# Side-chain replacements in a minibinder for peptide deformylase

The target was peptide deformylase from Chloroflexota.

Target sequence: MIRPILVVGNPVLRQKAKRVSQIDKSIQRLIDDMIETMKAAPGVGLAAPQVGVPLRLAVIDVDDKITVIINPEIVKTSAEVELDEGCLSVPGFWGRLDRAERVSVKALDRNGKELRIRDAEGLFAQALQHEINHLDGQLYIDRMDTLDKLQRSEPLRRREADEREARRAAGLEEDDESSTKTTPD

Starting minibinder: MTEEEREELRKEARTFKLKLIQMKAKGKAKLKEMKKKSTNPEEIEEFKQEVYREFDEQFPRLMEALEKLEQ

The two are predicted to dock like this:
């Protein structure tokens, strides 16, 4: 079942999530719903607080590999890299912020088995840090040193550009100076 | 929207950005003071939630302004 995603302003996003004490059928159903919800949205991760459940549980889909982390803890970080980052709970925007380049995490998987992730890097390392921050009530905008690097997501810009083009084609408004900005992937 | 209206909205967006960064800096300074005074953990958490609430109340106004500027 796809679950509604909460956005900035909802106080559930600011709660410290509670540890999962028992991985029962309700937790398994929540995991399945979260995976379905994540796959139906643009993004590579989802934390349980984002669907209104303040539990220390997240799902990540990077390189077509689903990783479920329960009660995760970052045990090591190294290096620093500046990255572009968006969030389903801050819709229509992304920002530029510093993250650890490498991260090691211990957690439980969905079967309650110990999961050790050593020296993750790239998008997976970014996703791990992002989702674990949600479990502590943090949004990526909290970590930005300046809001001058906050910009709108390409899908929102595309929709508005399409609307302007439709009005122009119908003769309802003059074209504004179009931007030639490119959004690096 | 007119160019004058657009420029006024740019000024508003810059004001919101500065206000939000100042809120974060003020919150961090107060938290540092509370920890230095060995303030109990519940009081520290309550203050953190107040800072988040204030930030989250104002941040959507910045989002709205930035969306309008890219019309």
């Amino acid at each position: 079942m796809i679950r509604p995603i909460l956005v900035v302003g909802n106080p559930v996003l600011r709660q410290k999530a509670k540890r999962v004490s028992q991985i029962d059928k309700s937790i398994q159903r929540l995991i399945d719903d979260m995976i379905e919800t994540m796959k139906a949205a643009p993004g590579v991760g989802l934390a349980a607080p984002q669907v209104g459940v303040p539990l220390r549980l997240a799902v990540i889909d990077v390189d077509d590999k689903i990783t479920v982390i329960i009660n995760p803890e970052i045990v090591k970080t190294s290096a620093e890299v500046e990255l572009d980052e968006g969030c389903l709970s801050v819709p229509g925007f992304w920002g530029r912020l510093d993250r650890a380049e490498r991260v090691s995490v211990k957690a439980l998987d969905r079967n309650g088995k110990e999961l050790r992730i050593r020296d993750a890097e790239g998008l997976f390392a970014q996703a791990l840090q992002h989702e674990i921050n949600h479990l502590d009530g943090q949004l990526y905008i909290d970590r930005m040193d300046t809001l001058d690097k906050l910009q709108r997501s390409e899908p929102l810009r595309r929709r508005e550009a399409d609307e302007r083009e439709a009005r122009r084609a119908a003769g309802l408004e003059e074209d504004d100076e179009s931007s030639t900005k490119t959004t690096p992937d | 929207m007119t160019e004058e209206e657009r420029e006024e909205l740019r000024k508003e967006a810059r004001t919101f950005k500065l206000k939000l960064i100042q809120m974060k800096a003020k919150g961090k300074a107060k938290l540092k003071e509370m920890k230095k005074k060995s303030t109990n953990p519940e009081e520290i958490e309550e203050f953190k939630q107040e800072v988040y609430r204030e930030f989250d109340e104002q941040f959507p106004r910045l989002m709205e302004a930035l969306e309008k500027l890219e019309q």

All structures and binding effects here were computed rather than measured, and they may be mistaken.

## 1. Leu66 to Gly

We began in the binder's second helix, where replacing Leu66 with Gly was predicted to impair binding. The leucine had rested against target Phe93, and without it no reliable binding pose emerged. Glycine offers no side chain to an aromatic ring and tends to loosen helices, so either effect could have contributed.

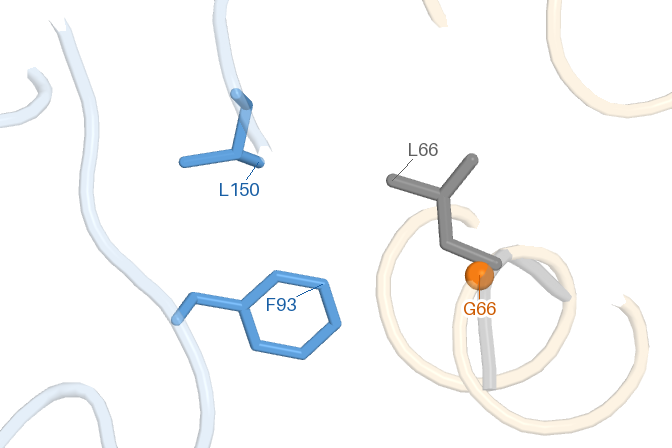
Binder Leu66 to Gly, overlaid on the earlier pose near target Phe93 and Leu150, with the old residue gray, the new one orange and target residues blue. Throughout, dashed lines are the polar contacts of just the one model drawn; a bond that most other predictions lack is treated as absent in the text.

## 2. Pro60 to Leu

With binder Pro60 changed to Leu, predicted binding was much stronger. Proline had made no consistent contact, whereas leucine reached Val8 in a target loop, and binder Met63 now met that valine too. We probably gained both hydrophobic packing and a more regular second helix, since proline lacks a backbone hydrogen-bond donor. This candidate became the best design so far.

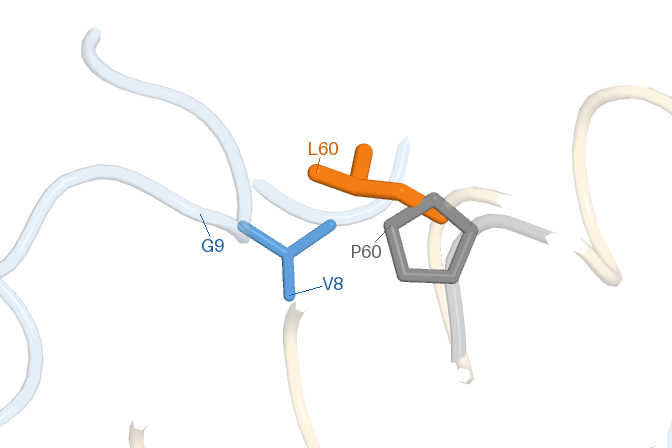
Binder Pro60 to Leu, beside target Val8 and Gly9.

## 3. Lys17 to Val

Over in the binder's first helix, Lys17 to Val was inferior by the score. Valine kept the contact with target Leu147 but could not form lysine's salt bridge to target Asp148. Binder Leu20 also came away from Leu147, so the cost may have involved packing as well as charge.

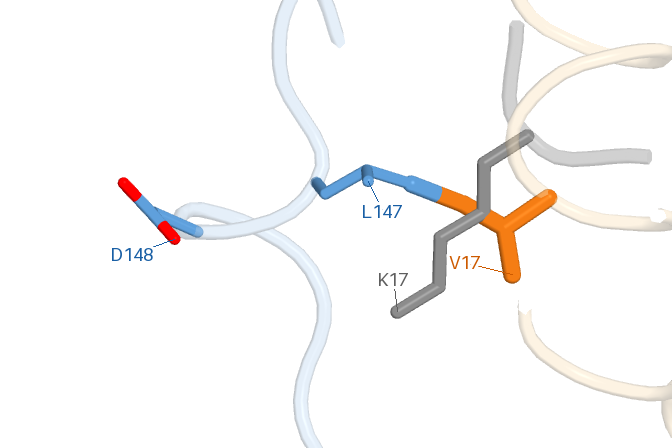
Binder Lys17 to Val, with target Leu147 and Asp148.

## 4. Leu20 to Ser

One turn along, binder Leu20 to Ser was predicted to be damaging. Leucine had lain against Leu147 on a target helix, while serine held no lasting contact. Its neighbors Ile21 and Lys24 lost interactions too, suggesting that a small polar residue gave this stretch too little support.

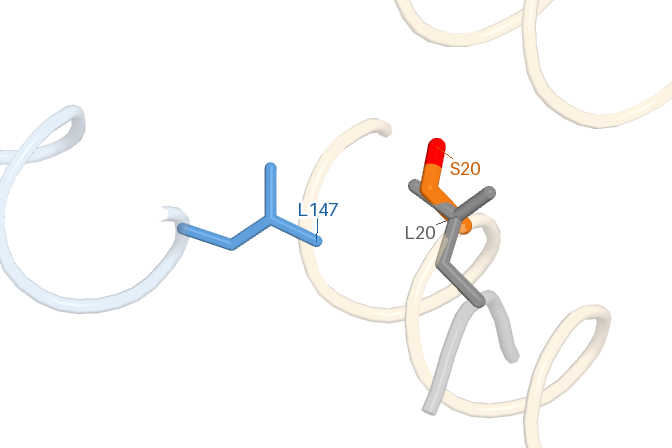
Binder Leu20 to Ser, next to target Leu147.

## 5. Lys24 to Asn

Replacing binder Lys24 with Asn was predicted to be tolerated, with little change. Lysine had hydrogen-bonded to the backbone of target Ile141, Asp142 and Met144, which the shorter asparagine only grazed. Binder Lys17 lost its salt bridge as well. Apparently these polar links added little net benefit, perhaps because water competes for them. We kept Lys24.

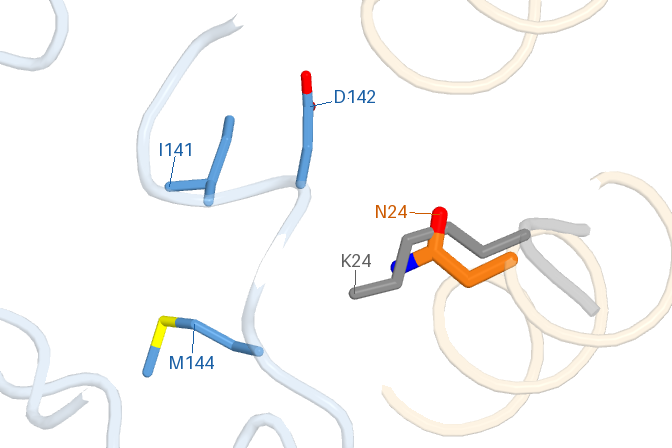
Binder Lys24 to Asn, facing target Ile141, Asp142 and Met144.

## 6. Gln49 to Tyr

Predicted binding weakened when Gln49, in the binder's second helix, became Tyr. Glutamine's hydrogen bond to the backbone of target Arg14 gave way to a ring contact with target Pro11. The new packing seemingly did not repay the loss of a flexible polar side chain.

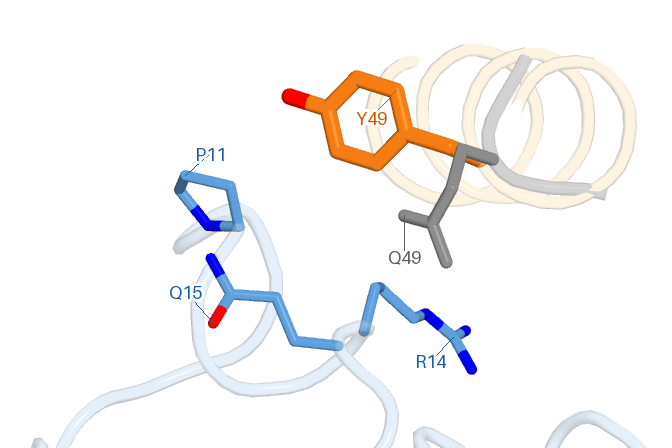
Binder Gln49 to Tyr, near target Pro11, Arg14 and Gln15.

## 7. Leu62 to Met

The candidate carrying Met in place of binder Leu62 was inferior by the score. Leucine had only brushed target Leu147 and Leu150. Methionine reached target Phe93, while binder Ile21 lost touch with target Thr146. That trade offers no clear explanation, but notice that an added hydrophobic contact did not guarantee a gain.

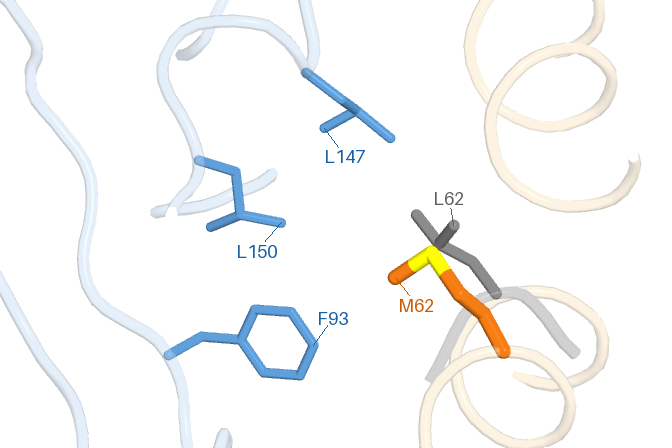
Binder Leu62 to Met, among target Phe93, Leu147 and Leu150.

## 8. Lys17 to Gln

Back at binder Lys17, a replacement with Gln was predicted to impair binding. Like valine, glutamine stayed against target Leu147 and gave up the salt bridge to target Asp148. Both results suggested that positive charge helped here, although the Asn24 candidate had lost the same bridge without an evident penalty.

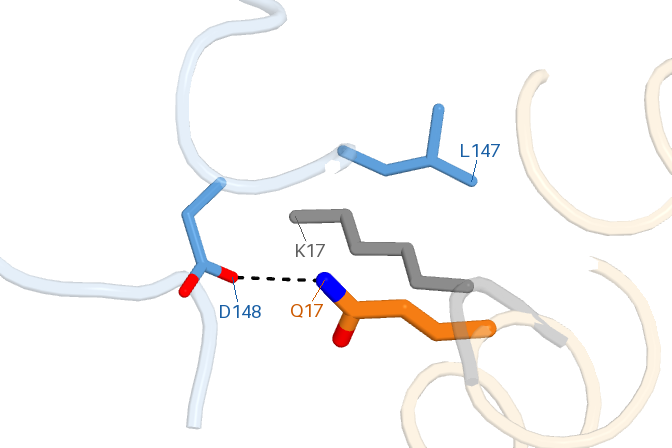
Binder Lys17 to Gln, with target Leu147 and Asp148.

## 9. Tyr52 to Gln

Binder Tyr52 to Gln gave weaker predicted binding. Both residues lay against target Arg14, but an aromatic ring offers arginine a broader face. The changes also spread: binder Phe55 and Phe59 picked up contacts, while Lys17, Leu20 and Ile21 each lost one. The ring may have helped seat the whole binder.

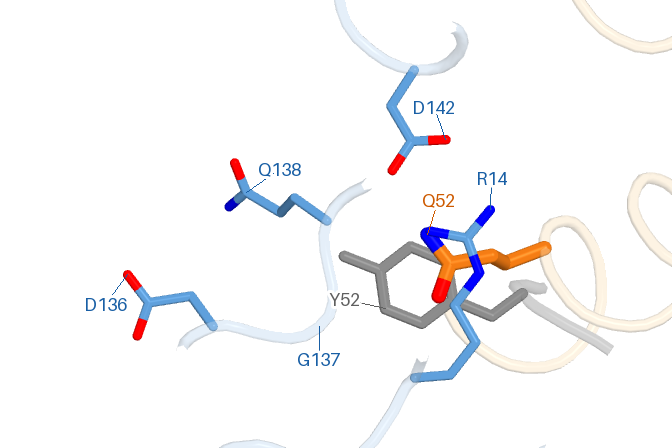
Binder Tyr52 to Gln, near target Arg14, Gln138 and Asp142.

## 10. Glu70 to Asp

Near the end of the binder's second helix, Glu70 to Asp was predicted to be advantageous. Both acids lay against target Arg152 and formed a salt bridge with it, so the contacts do not explain the gain. Possibly the shorter side chain gave up less freedom on pairing. Asp70 joined Leu60 in the best design so far.

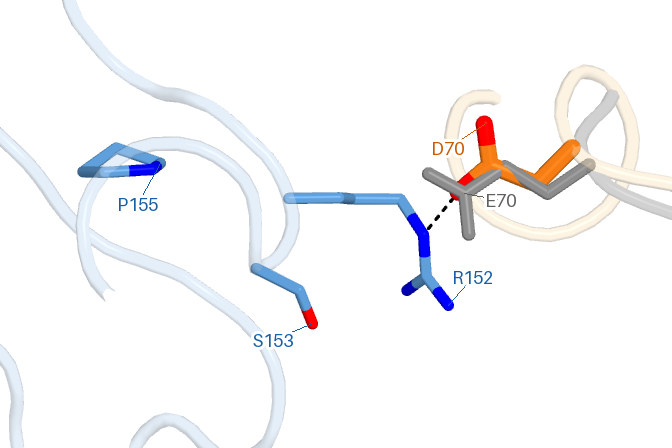
Binder Glu70 to Asp, beside target Arg152, Ser153 and Pro155.

## 11. Met63 to Ile

Changing binder Met63 to Ile was predicted to be severely damaging. Methionine had spanned target Val8 and Phe93. Isoleucine touched Pro91 and Phe93 instead, and binder Leu60 also let go of Val8. In these surroundings, the shorter, branched side chain seemed to disturb packing around that valine.

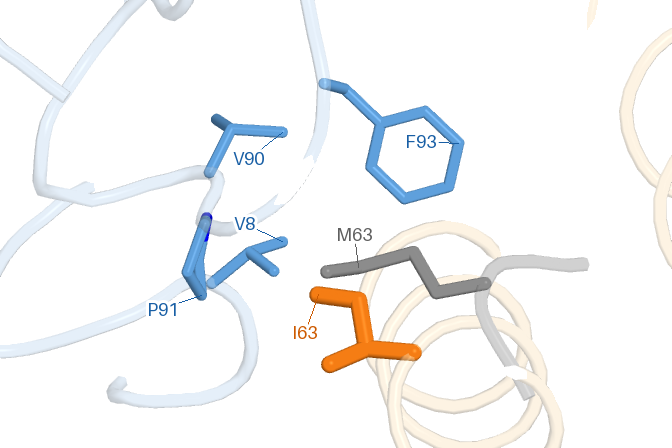
Binder Met63 to Ile, among target Val8, Val90, Pro91 and Phe93.

## 12. Phe59 to Met

For binder Phe59 to Met, predicted binding was weaker. The ring had sat among target Val8, Val90, Ile141 and Leu150. Methionine kept only Ile141 from that group and added Leu147. This hydrophobic patch, assembled from separate parts of the target chain, probably suited a broad, rigid ring better than a slender side chain.

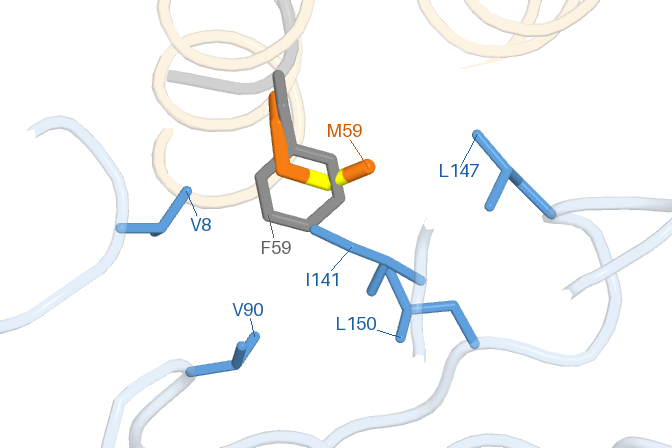
Binder Phe59 to Met, surrounded by target Val8, Val90, Ile141, Leu147 and Leu150.

## 13. Ser38 to Gly

In a binder loop, Ser38 to Gly left predicted binding essentially unchanged. Neither residue had a persistent contact with the target, and loops often accommodate glycine. The best design so far kept its serine.

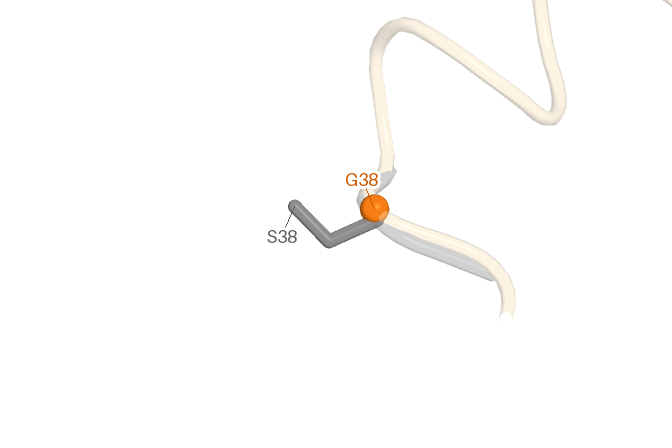
Binder Ser38 to Gly, with no target residue close enough to be drawn.

## 14. Leu66 to His

Binder Leu66 to His was far inferior by the score. Histidine preserved leucine's contacts with target Phe93 and Arg152 and even added a hydrogen bond to the arginine. Yet despite further new contacts elsewhere, binder Met63 left Phe93 and binder Asp70 stopped packing against Arg152. Taken with the glycine result, this pointed to a preference for a nonpolar, helix-friendly residue.

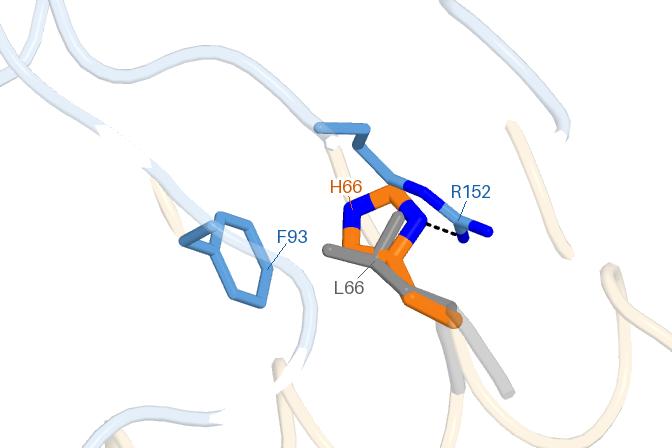
Binder Leu66 to His near target Phe93 and Arg152, with the old binder overlaid on the new pose.

## 15. Leu60 to Met

Methionine in place of binder Leu60 was predicted to be tolerated, with no clear gain or loss. It still covered target Val8 and extended to Gly9. Both residues are hydrophobic and comfortable in helices, which may be what separated them from proline. Leu60 stayed.

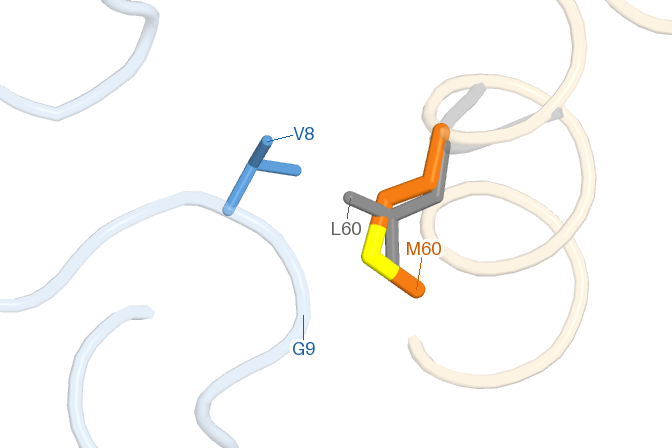
Binder Leu60 to Met, beside target Val8 and Gly9.

## 16. Lys24 to His, Phe55 to Val and Met63 to Ile

This candidate combined binder Lys24 to His, Phe55 to Val and Met63 to Ile, and together they were predicted to improve binding. Of lysine's backbone hydrogen bonds, histidine kept the one to target Ile141, and it settled against target Thr146 and Leu147. Val55 only skimmed Ile141, where phenylalanine had packed, and Ile63 traded target Val8 and Phe93 for Pro91. Binder Lys28 and Tyr52 now reached target Asp142, while binder Lys17 and Gln49 lost contacts.

The binder may have shifted into a different fit, but we cannot credit any single replacement. Remember that Ile63 alone had been far inferior by the score, so its effect apparently depended on its companions. All three entered the best design so far.

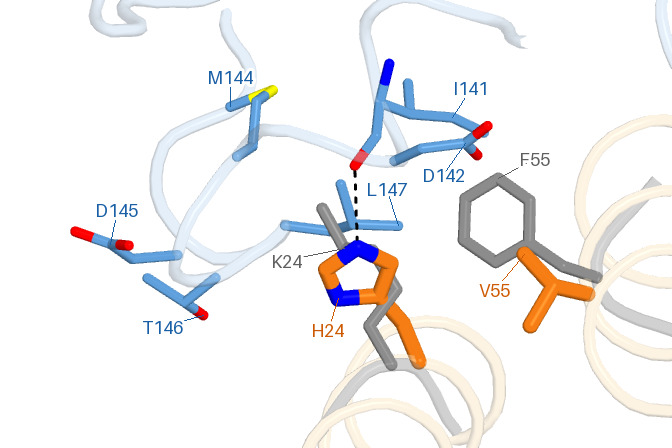
Binder Lys24 to His and Phe55 to Val near target Ile141, Asp142, Thr146 and Leu147, with the old binder overlaid on the new pose.

## 17. Leu62 to Ile

Replacing binder Leu62 with Ile was predicted to impair binding. By now leucine touched target Phe93, and isoleucine did too, leaving the contacts uninformative. Since methionine had also been inferior here, leucine's particular shape may have mattered. Leu62 was retained.

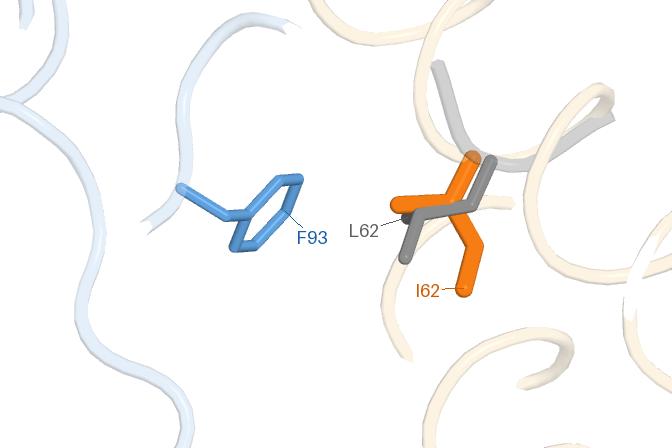
Binder Leu62 to Ile beside target Phe93, with the old binder overlaid on the new pose.

## The resulting design and what the predictions favored

The best design overall was candidate 16, carrying His24, Val55, Leu60, Ile63 and Asp70. Its modelled interface was confident, and its predicted binding was much stronger than at the start.

Final sequence: MTEEEREELRKEARTFKLKLIQMHAKGKAKLKEMKKKSTNPEEIEEFKQEVYREVDEQFLRLIEALEKLDQ

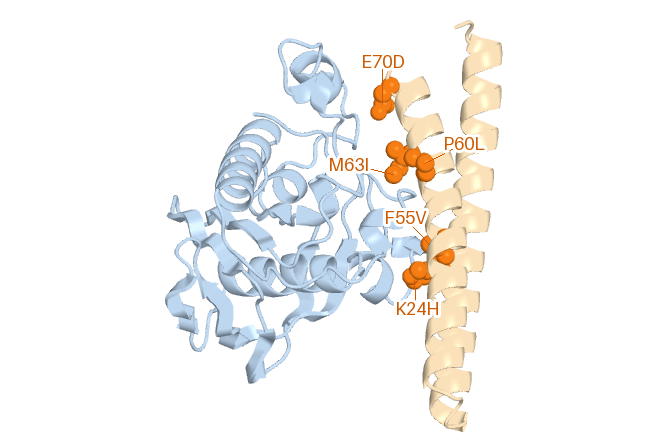
The final complex, with the target pale blue, the binder pale orange and side chains that differ from the start as orange spheres.

So what did this target want? The predictions favored a hydrophobic core, with an aromatic residue at binder position 59 against target Val8, Val90, Phe93, Ile141 and Leu150. They favored leucines at binder positions 62 and 66 against target Phe93, and at 20 against target Leu147, alongside binder Ile21. Binder position 60 preferred leucine or methionine to proline, although it held no firm contact in the final model.

Around that core, they favored binder Tyr52 against target Arg14, which also paired with binder Asp56, and a short acid at binder position 70 for target Arg152. Binder His24 and Lys28 supplied hydrogen bonds to the target backbone at Ile141 and Asp142. Binder Lys17 and Gln49 were preferred to their replacements, though only tested before their contacts faded.

The predictions argued against glycine or polar residues in place of the packing leucines, against removing the rings at binder positions 52 and 59, and against Ile63 without its companion replacements. Throughout, they favored side chains that fitted with their neighbors over those that merely added a contact.